# Designing a nanobody against a polymerase beta nucleotidyltransferase domain

The target is a polymerase beta nucleotidyltransferase domain-containing protein from the Terrabacteria group.

Target sequence: MKNIETIALEVINEYPIKRAAFFGSAARGDMTATSDIDMLVEFLPDTRGILFFSLQIDLEEAFNRTVDLITFDALQHEAKEQFKKNVRQDVRIIYEREN

Starting nanobody, numbered sequentially along its chain: QVQLQESGGGLVQPGGSLRLSCAASGRVSSIRQASWFRQAPGKEREFVAVANLKFGYSFYADSVQGRFTVSRDDAKNTVYLQMNSLKPEDTAVYYCAIKLVGDGSPGTFYWGQGTQVTVSA

Predicted complex (target, then binder):
Amino acid sequence: MKNIETIALEVINEYPIKRAAFFGSAARGDMTATSDIDMLVEFLPDTRGILFFSLQIDLEEAFNRTVDLITFDALQHEAKEQFKKNVRQDVRIIYEREN
Amino acid sequence: QVQLQESGGGLVQPGGSLRLSCAASGRVSSIRQASWFRQAPGKEREFVAVANLKFGYSFYADSVQGRFTVSRDDAKNTVYLQMNSLKPEDTAVYYCAIKLVGDGSPGTFYWGQGTQVTVSA
Repeated sequence: MKNIETIALEVINEYPIKRAAFFGSAARGDMTATSDIDMLVEFLPDTRGILFFSLQIDLEEAFNRTVDLITFDALQHEAKEQFKKNVRQDVRIIYEREN
Repeated sequence: QVQLQESGGGLVQPGGSLRLSCAASGRVSSIRQASWFRQAPGKEREFVAVANLKFGYSFYADSVQGRFTVSRDDAKNTVYLQMNSLKPEDTAVYYCAIKLVGDGSPGTFYWGQGTQVTVSA
């Protein structure tokens, strides 16, 4: 049975992603059978926003679970400081493009 | 079944404002995520905005950043798109798409049928 990192990478490789991470229970390794999968992504520059929606659908289908997808840019501009701290506390990078 | 109804479209002059609504009805749990898209004649459907209601963040297409805001009324299971400083380039049919809490079908979003926004002098 593939782990969640392998599943995520198979989907991400088909998208113009600069980097991707888990956060929350997926990053900590304490997910339950019904846990959502929480992810951060950064797209390459000039990427059309429709690809965010497409990526989310493809990830949910691949995981067979709800995926909460956030961009690193959205997190950076978030005004709710406790939310930002909670997310950043448990970030685990799973993909980062060198160029 | 869950049904979405967009409303609030119409004709407005450049610089004006409109507020679009996307109301969910039927056997509706809380809204987890709401997105707005638009499609002008002869063009591909493009992303406008998303609000993740579990974490309380939103983000917007560059073309609307600073002018459009997503908000919600939980008591009414309704999401809004406030559109300010409207430009002729904003003319399109606007669609909402939502994901509900507790929906066990991965990859499933509910779509509305669209509401026309026309910005012209």

All structures and outcomes here come from computational prediction, and none has been confirmed by experiment.

## 1. Position 109

What does F to Y at position 109, in the binder's CDR3, do? It is predicted to destabilize the complex. F109 lies against F53 and I57 on a target helix, whereas the tyrosine design cannot be placed reliably. The added hydroxyl may be hard to accommodate on this nonpolar patch. The starting design remains the incumbent.

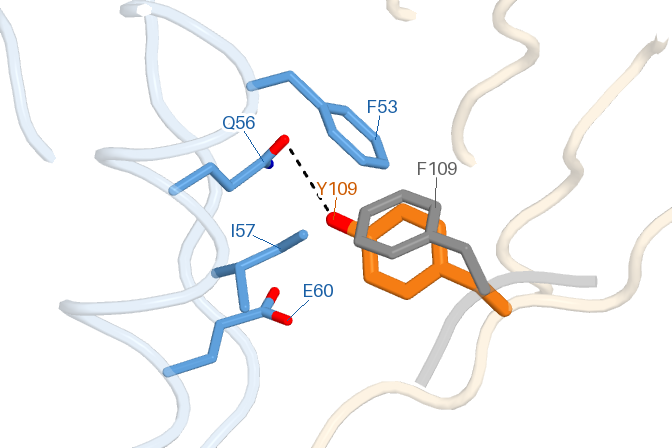
F to Y at position 109 near target F53, Q56, I57 and E60, with the old side chain gray, the new one orange and target residues blue. Throughout, dashed lines are the polar contacts of just the one model drawn; the text counts only contacts that most of the models share.

## 2. Position 109

How about F to W at position 109? This design scores about level with the incumbent, which stays. Tryptophan keeps the contact with target F53 but gives up I57, and binder R32 leaves target T66. A larger ring evidently fits, so size is unlikely to explain the tyrosine result.

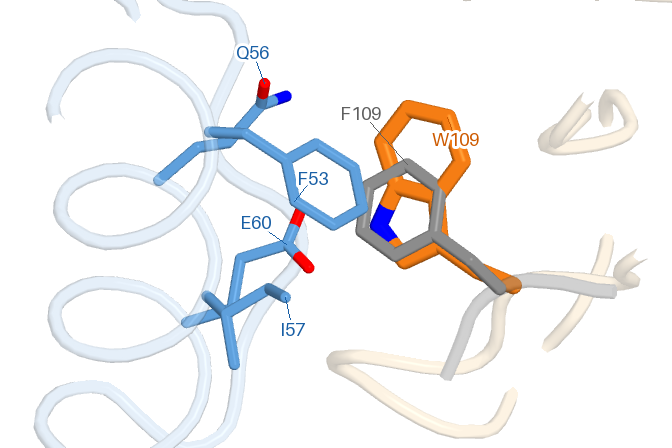
F to W at position 109, with target F53, Q56, I57 and E60.

## 3. Position 97

What follows from A to P at position 97, at the base of CDR3? The design is a poorer predicted binder and is dropped. A97 only grazes target F53, yet with proline the docking becomes uncertain. Proline restricts the backbone and lacks an amide hydrogen, so it may disturb the strand that launches the loop.

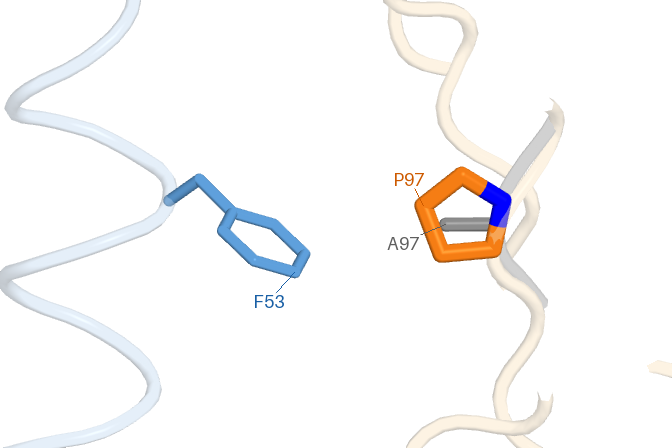
A to P at position 97, beside target F53.

## 4. Position 54

How does K to D at position 54, in CDR2, fare? It scores below the incumbent and is set aside. K54 forms salt bridges with the target's D36, D38 and D68, and the aspartate design has no dependable binding mode. The likely cause is repulsion from placing a negative charge in an acidic cluster.

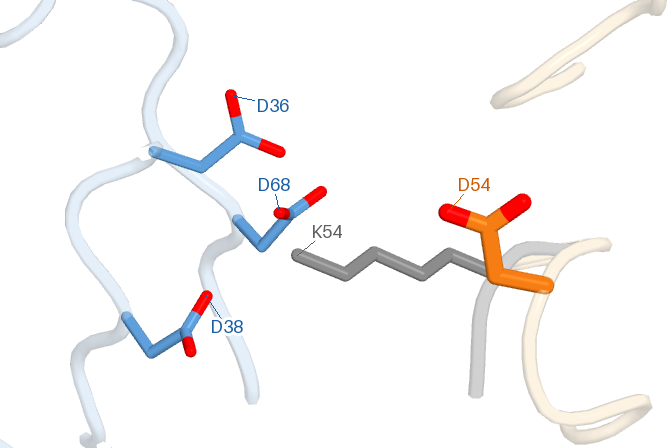
K to D at position 54, laid onto the earlier design's pose, with target D36, D38 and D68.

## 5. Positions 59 and 106

What if F to N at position 59 accompanies P to L at position 106? The pair is inferior by the score, and the incumbent holds. In CDR2, F59 rests on target F52, T71 and A74, while in CDR3, P106 meets E60, N64 and R65. The new design yields no trustworthy pose. Lost packing or a looser loop could be responsible, but the effects cannot be separated.

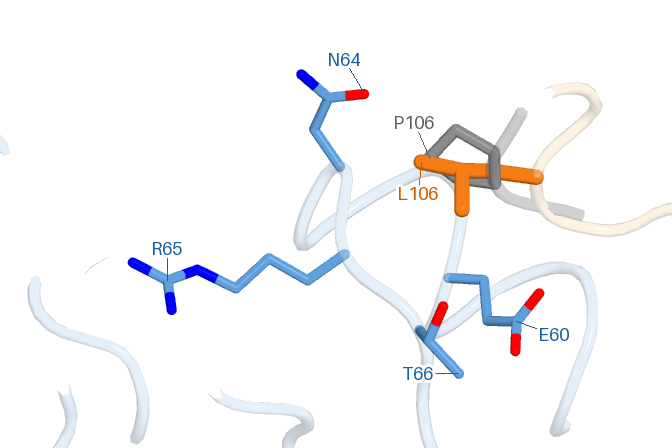
P to L at position 106, with target E60, N64, R65 and T66.

## 6. Position 53

What comes of L to W at position 53, in the binder's CDR2? It is predicted to stabilize the complex, and this design becomes the incumbent. Neither side chain touches the target consistently, and binder R32 loses its packing on target T66, so the contacts do not explain the gain. An effect on the loop's shape is one possibility.

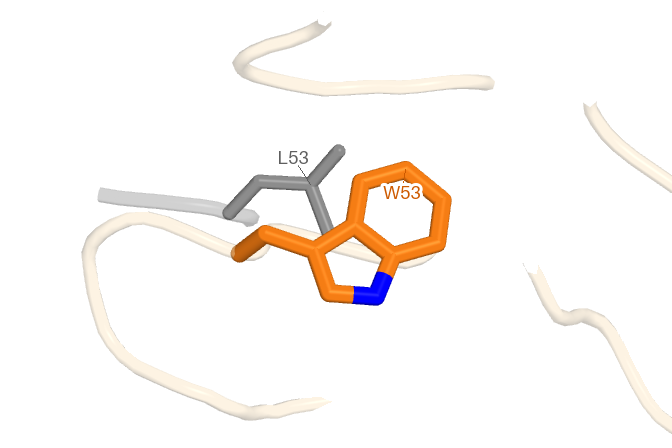
L to W at binder position 53, with no target residue close enough to be drawn.

## 7. Position 109

Where does F to G at position 109 leave the design? It lands far below the incumbent and is discarded. F109 now covers target F53, Q56 and I57, and with glycine no clear pose emerges. Alongside the tyrosine and tryptophan results, this suggests a need for a bulky, largely nonpolar side chain, though glycine may also loosen CDR3.

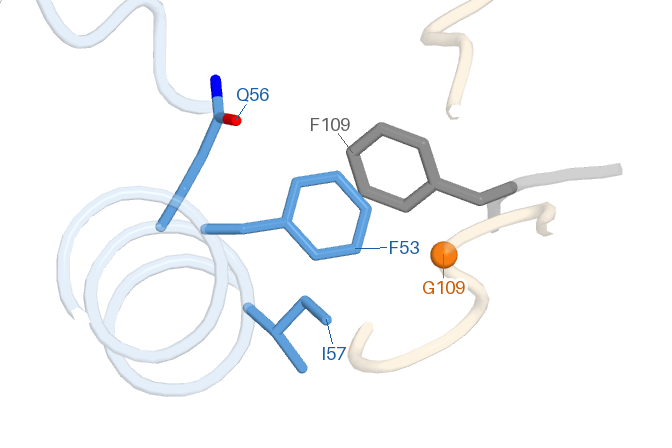
F to G at position 109, with target F53, Q56 and I57.

## 8. Position 33

What is the effect of Q to H at position 33, in CDR1? The design is a much poorer predicted binder, so Q33 stays. The glutamine hydrogen-bonds to target Q56, while the histidine design's placement is uncertain. Histidine can form hydrogen bonds too, but its rigid ring may not match the reach and angle of the flexible amide.

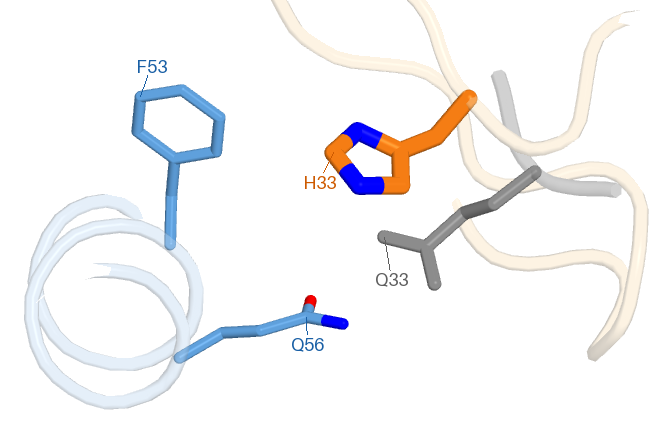
Q to H at position 33, with target F53 and Q56.

## 9. Positions 99 and 107

What happens with K to R at position 99 and G to K at position 107, both in CDR3? Together they are predicted to destabilize the complex severely, and neither is kept. Target E60 forms a salt bridge with K99 and a hydrogen bond with the backbone of G107. The new design finds no convincing pose despite its extra positive charge. Crowding or backbone strain is plausible, but neither substitution can be singled out.

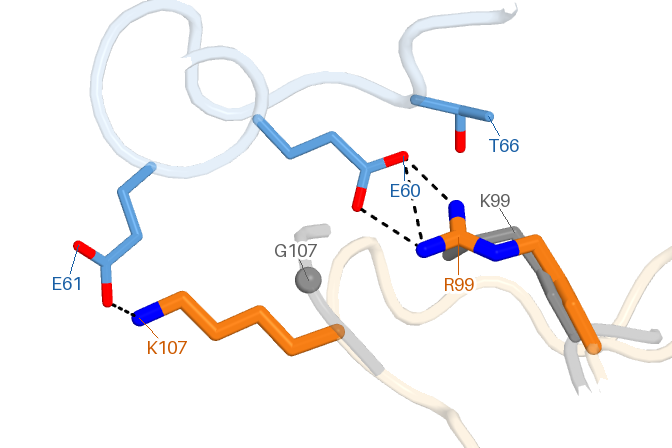
K to R at position 99 and G to K at position 107, with target E60, E61 and T66.

## 10. Positions 32 and 54

How does the complex respond to R to D at position 32 with K to S at position 54? The design is far inferior by the score, leaving the incumbent in place. R32, in CDR1, pairs with target D36 and D68, which K54 engages along with D38. With one charge reversed and the other removed, the docking is unreliable. The pair's effect fits the idea that these aspartates need positive partners.

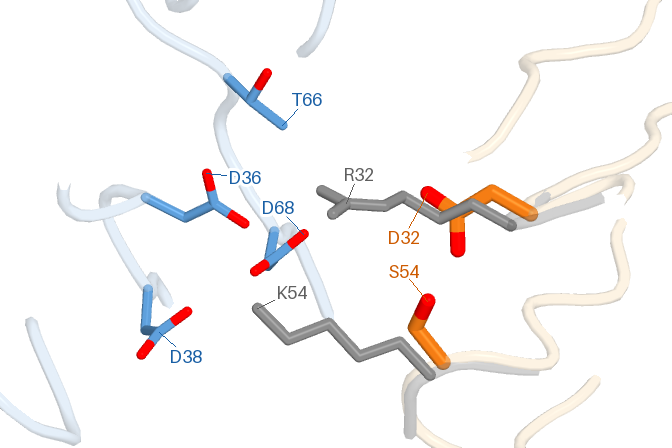
R to D at position 32 and K to S at position 54, with target D36, D38, T66 and D68.

## 11. Positions 55 and 109

What do F to L at position 55 and F to W at position 109 do together? They give a better predicted binder, which becomes the incumbent. In CDR2, L55 keeps the old ring's contacts with target D68, I70 and F83 but misses F23. W109 lies on target F53 and Q56, leaves I57 and gains a hydrogen bond to E60.

Elsewhere, binder K99 picks up target T66, Y57 leaves A74, and G107 loses its bond to E60. Tryptophan alone made no real difference in design 2, but that was before W53 arrived, so the credit belongs to the pair.

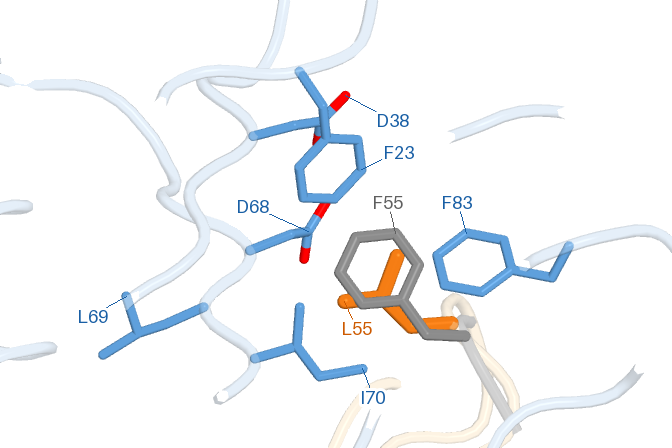
F to L at position 55, with target F23, D38, D68, L69, I70 and F83.

## 12. Position 54

And K to R at position 54? It scores above the incumbent and takes its place. At this stage the lysine bridges to target D36 and D68, whereas arginine bridges to D38 and D68, and binder N52 gains a hydrogen bond to D68. Arginine preserves the charge that aspartate reversed, and its broad guanidinium group may span these carboxylates more comfortably.

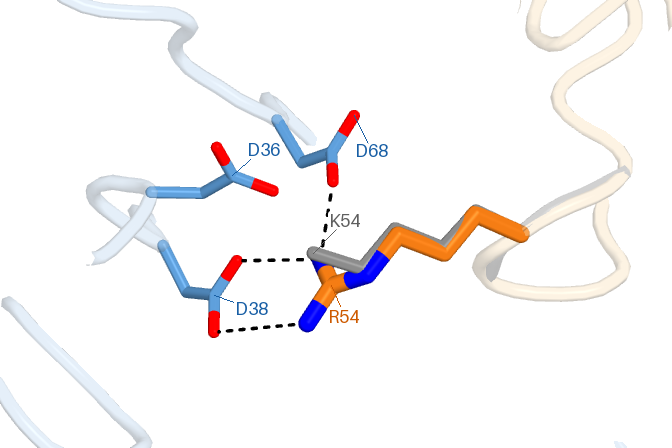
K to R at position 54, with target D36, D38 and D68.

## 13. Positions 54 and 57

What about R to Y at position 54 with Y to A at position 57, both in CDR2? The design scores far below the incumbent and is not kept. Y54 still touches target D68 but forms no salt bridges. Binder Y57 hydrogen-bonds to the backbone of target L69 and packs against L69 and I70, whereas alanine merely brushes I70 and E78.

Other contacts also go: binder R45 with target I50, A97 with F53, and W109 with Q56. Losing either the charge or the tyrosine's hold on the strand could account for the drop.

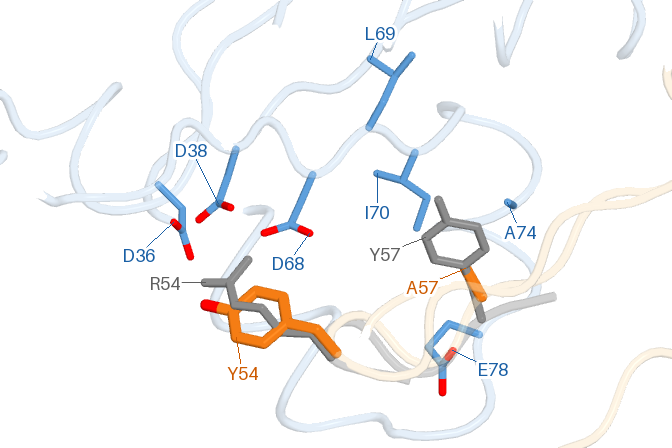
R to Y at position 54 and Y to A at position 57, with target D36, D38, D68, L69, I70, A74 and E78.

## 14. Positions 59 and 99

What results from F to T at position 59 with K to L at position 99? The design is superior by the score and becomes the incumbent. T59 trades packing on target F52, T71 and A74 for glancing contact with A74 and E78. L99 gives up the salt bridge to E60 and only skims E60 and T66.

Meanwhile, binder R45 and G107 gain backbone hydrogen bonds with target R48 and T66, respectively. W109 shifts from Q56 to I57, and R32 is again off T66. The interface may settle more favorably as a whole, though neither substitution is isolated. Evidently F59 and K99 are replaceable.

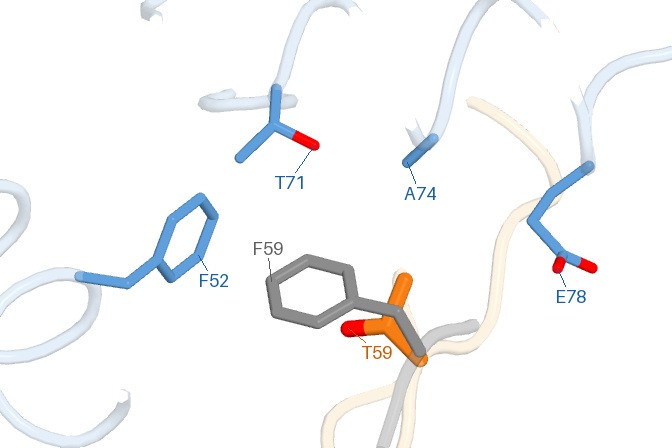
F to T at position 59, with target F52, T71, A74 and E78.

## 15. Position 35

What does S to G at position 35, in CDR1, bring? It makes a much poorer predicted binder, so serine stays. Both residues have only marginal contact with target F53. However, binder R45 loses its backbone bond with target R48, Y57 leaves L69, and A97 leaves F53. Such scattered losses suggest that serine supports the shape of the binding face.

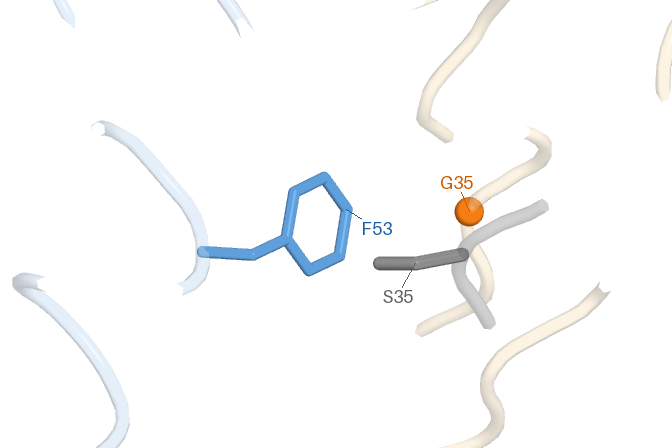
S to G at position 35, beside target F53.

## 16. Position 100

How does L to I at position 100, in CDR3, compare? It is predicted to stabilize the complex and is carried forward. Neither residue holds a lasting contact with the target, so the interface offers no direct explanation. Isoleucine branches close to the backbone and might steady the loop.

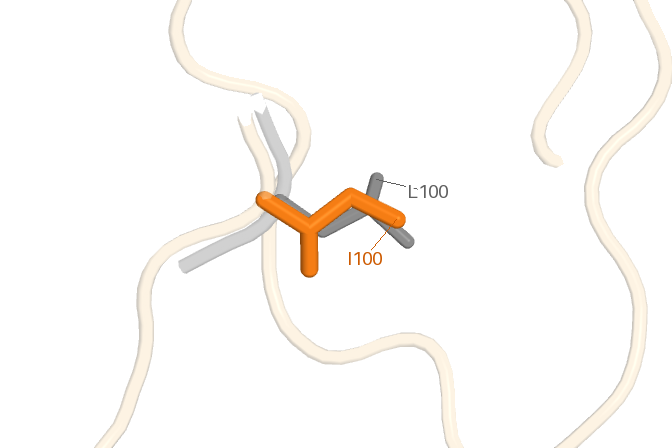
L to I at position 100, with no target residue close enough to be drawn.

## 17. Position 54

What does R to H at position 54 do? It is far inferior by the score, and the incumbent stands. R54 forms salt bridges with target D38 and D68, while the histidine design cannot be docked with confidence. Histidine is shorter and mostly uncharged at neutral pH. Every variant tried here is consistent with a preference for a long, positive side chain.

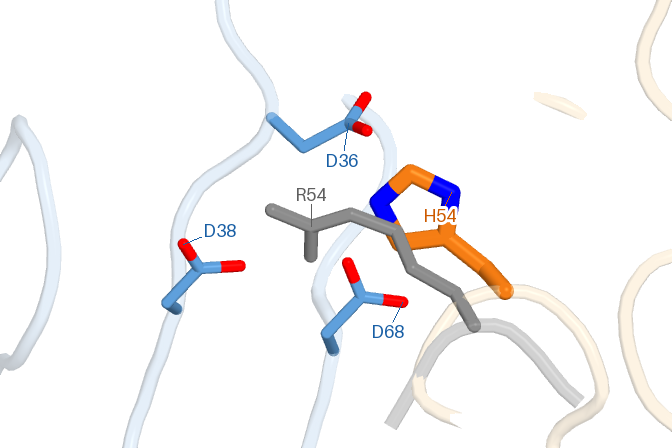
R to H at position 54, with target D36, D38 and D68.

## What this target wants from a binder

Design 16 is the best overall, carrying W53, R54, L55, T59, L99, I100 and W109. It is a far better predicted binder than the starting nanobody, and its interface is modelled with confidence.

Final sequence: QVQLQESGGGLVQPGGSLRLSCAASGRVSSIRQASWFRQAPGKEREFVAVANWRLGYSTYADSVQGRFTVSRDDAKNTVYLQMNSLKPEDTAVYYCAILIVGDGSPGTWYWGQGTQVTVSA

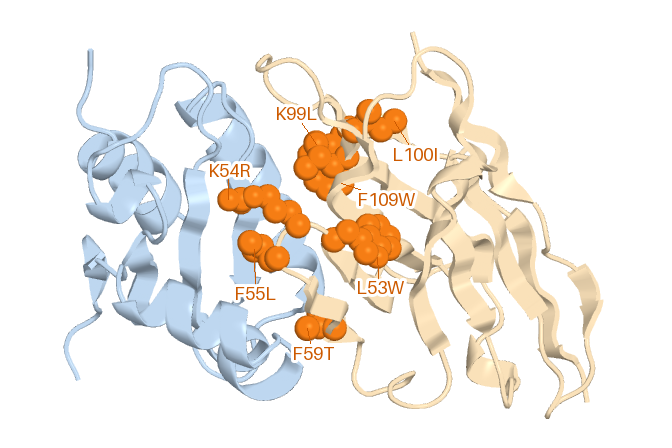
The whole final complex, with the target pale blue, the binder pale orange and side chains that differ from the start as orange spheres.

The predictions favor long, positive side chains facing the target's D36, D38 and D68. Binder R32 and R54 supply them, with arginine preferred to lysine at 54. Next to this cluster, nonpolar L55 covers target F23, I70 and F83, while Y57 combines ring packing with a hydrogen bond to the backbone of L69.

Along the target's helix, the predictions favor aromatic bulk around F53, provided by binder F37, W109 and W111. Polar contacts flank this patch: binder Q33 bonds to target Q56, W109 to E60, and E44 and R45 to R48. Binder P106 and G107 meet the target loop from N64 to T66. W53 and I100 appear to help indirectly.

The predictions argue against an acidic or neutral residue at binder position 54, tyrosine or glycine at 109, and histidine at 33. They also disfavor proline at 97 and glycine at 35, where even residues with little target contact seem to matter. Changes at 32, 57, 106 and 107 score poorly too, but only paired substitutions test them, so those warnings are less certain.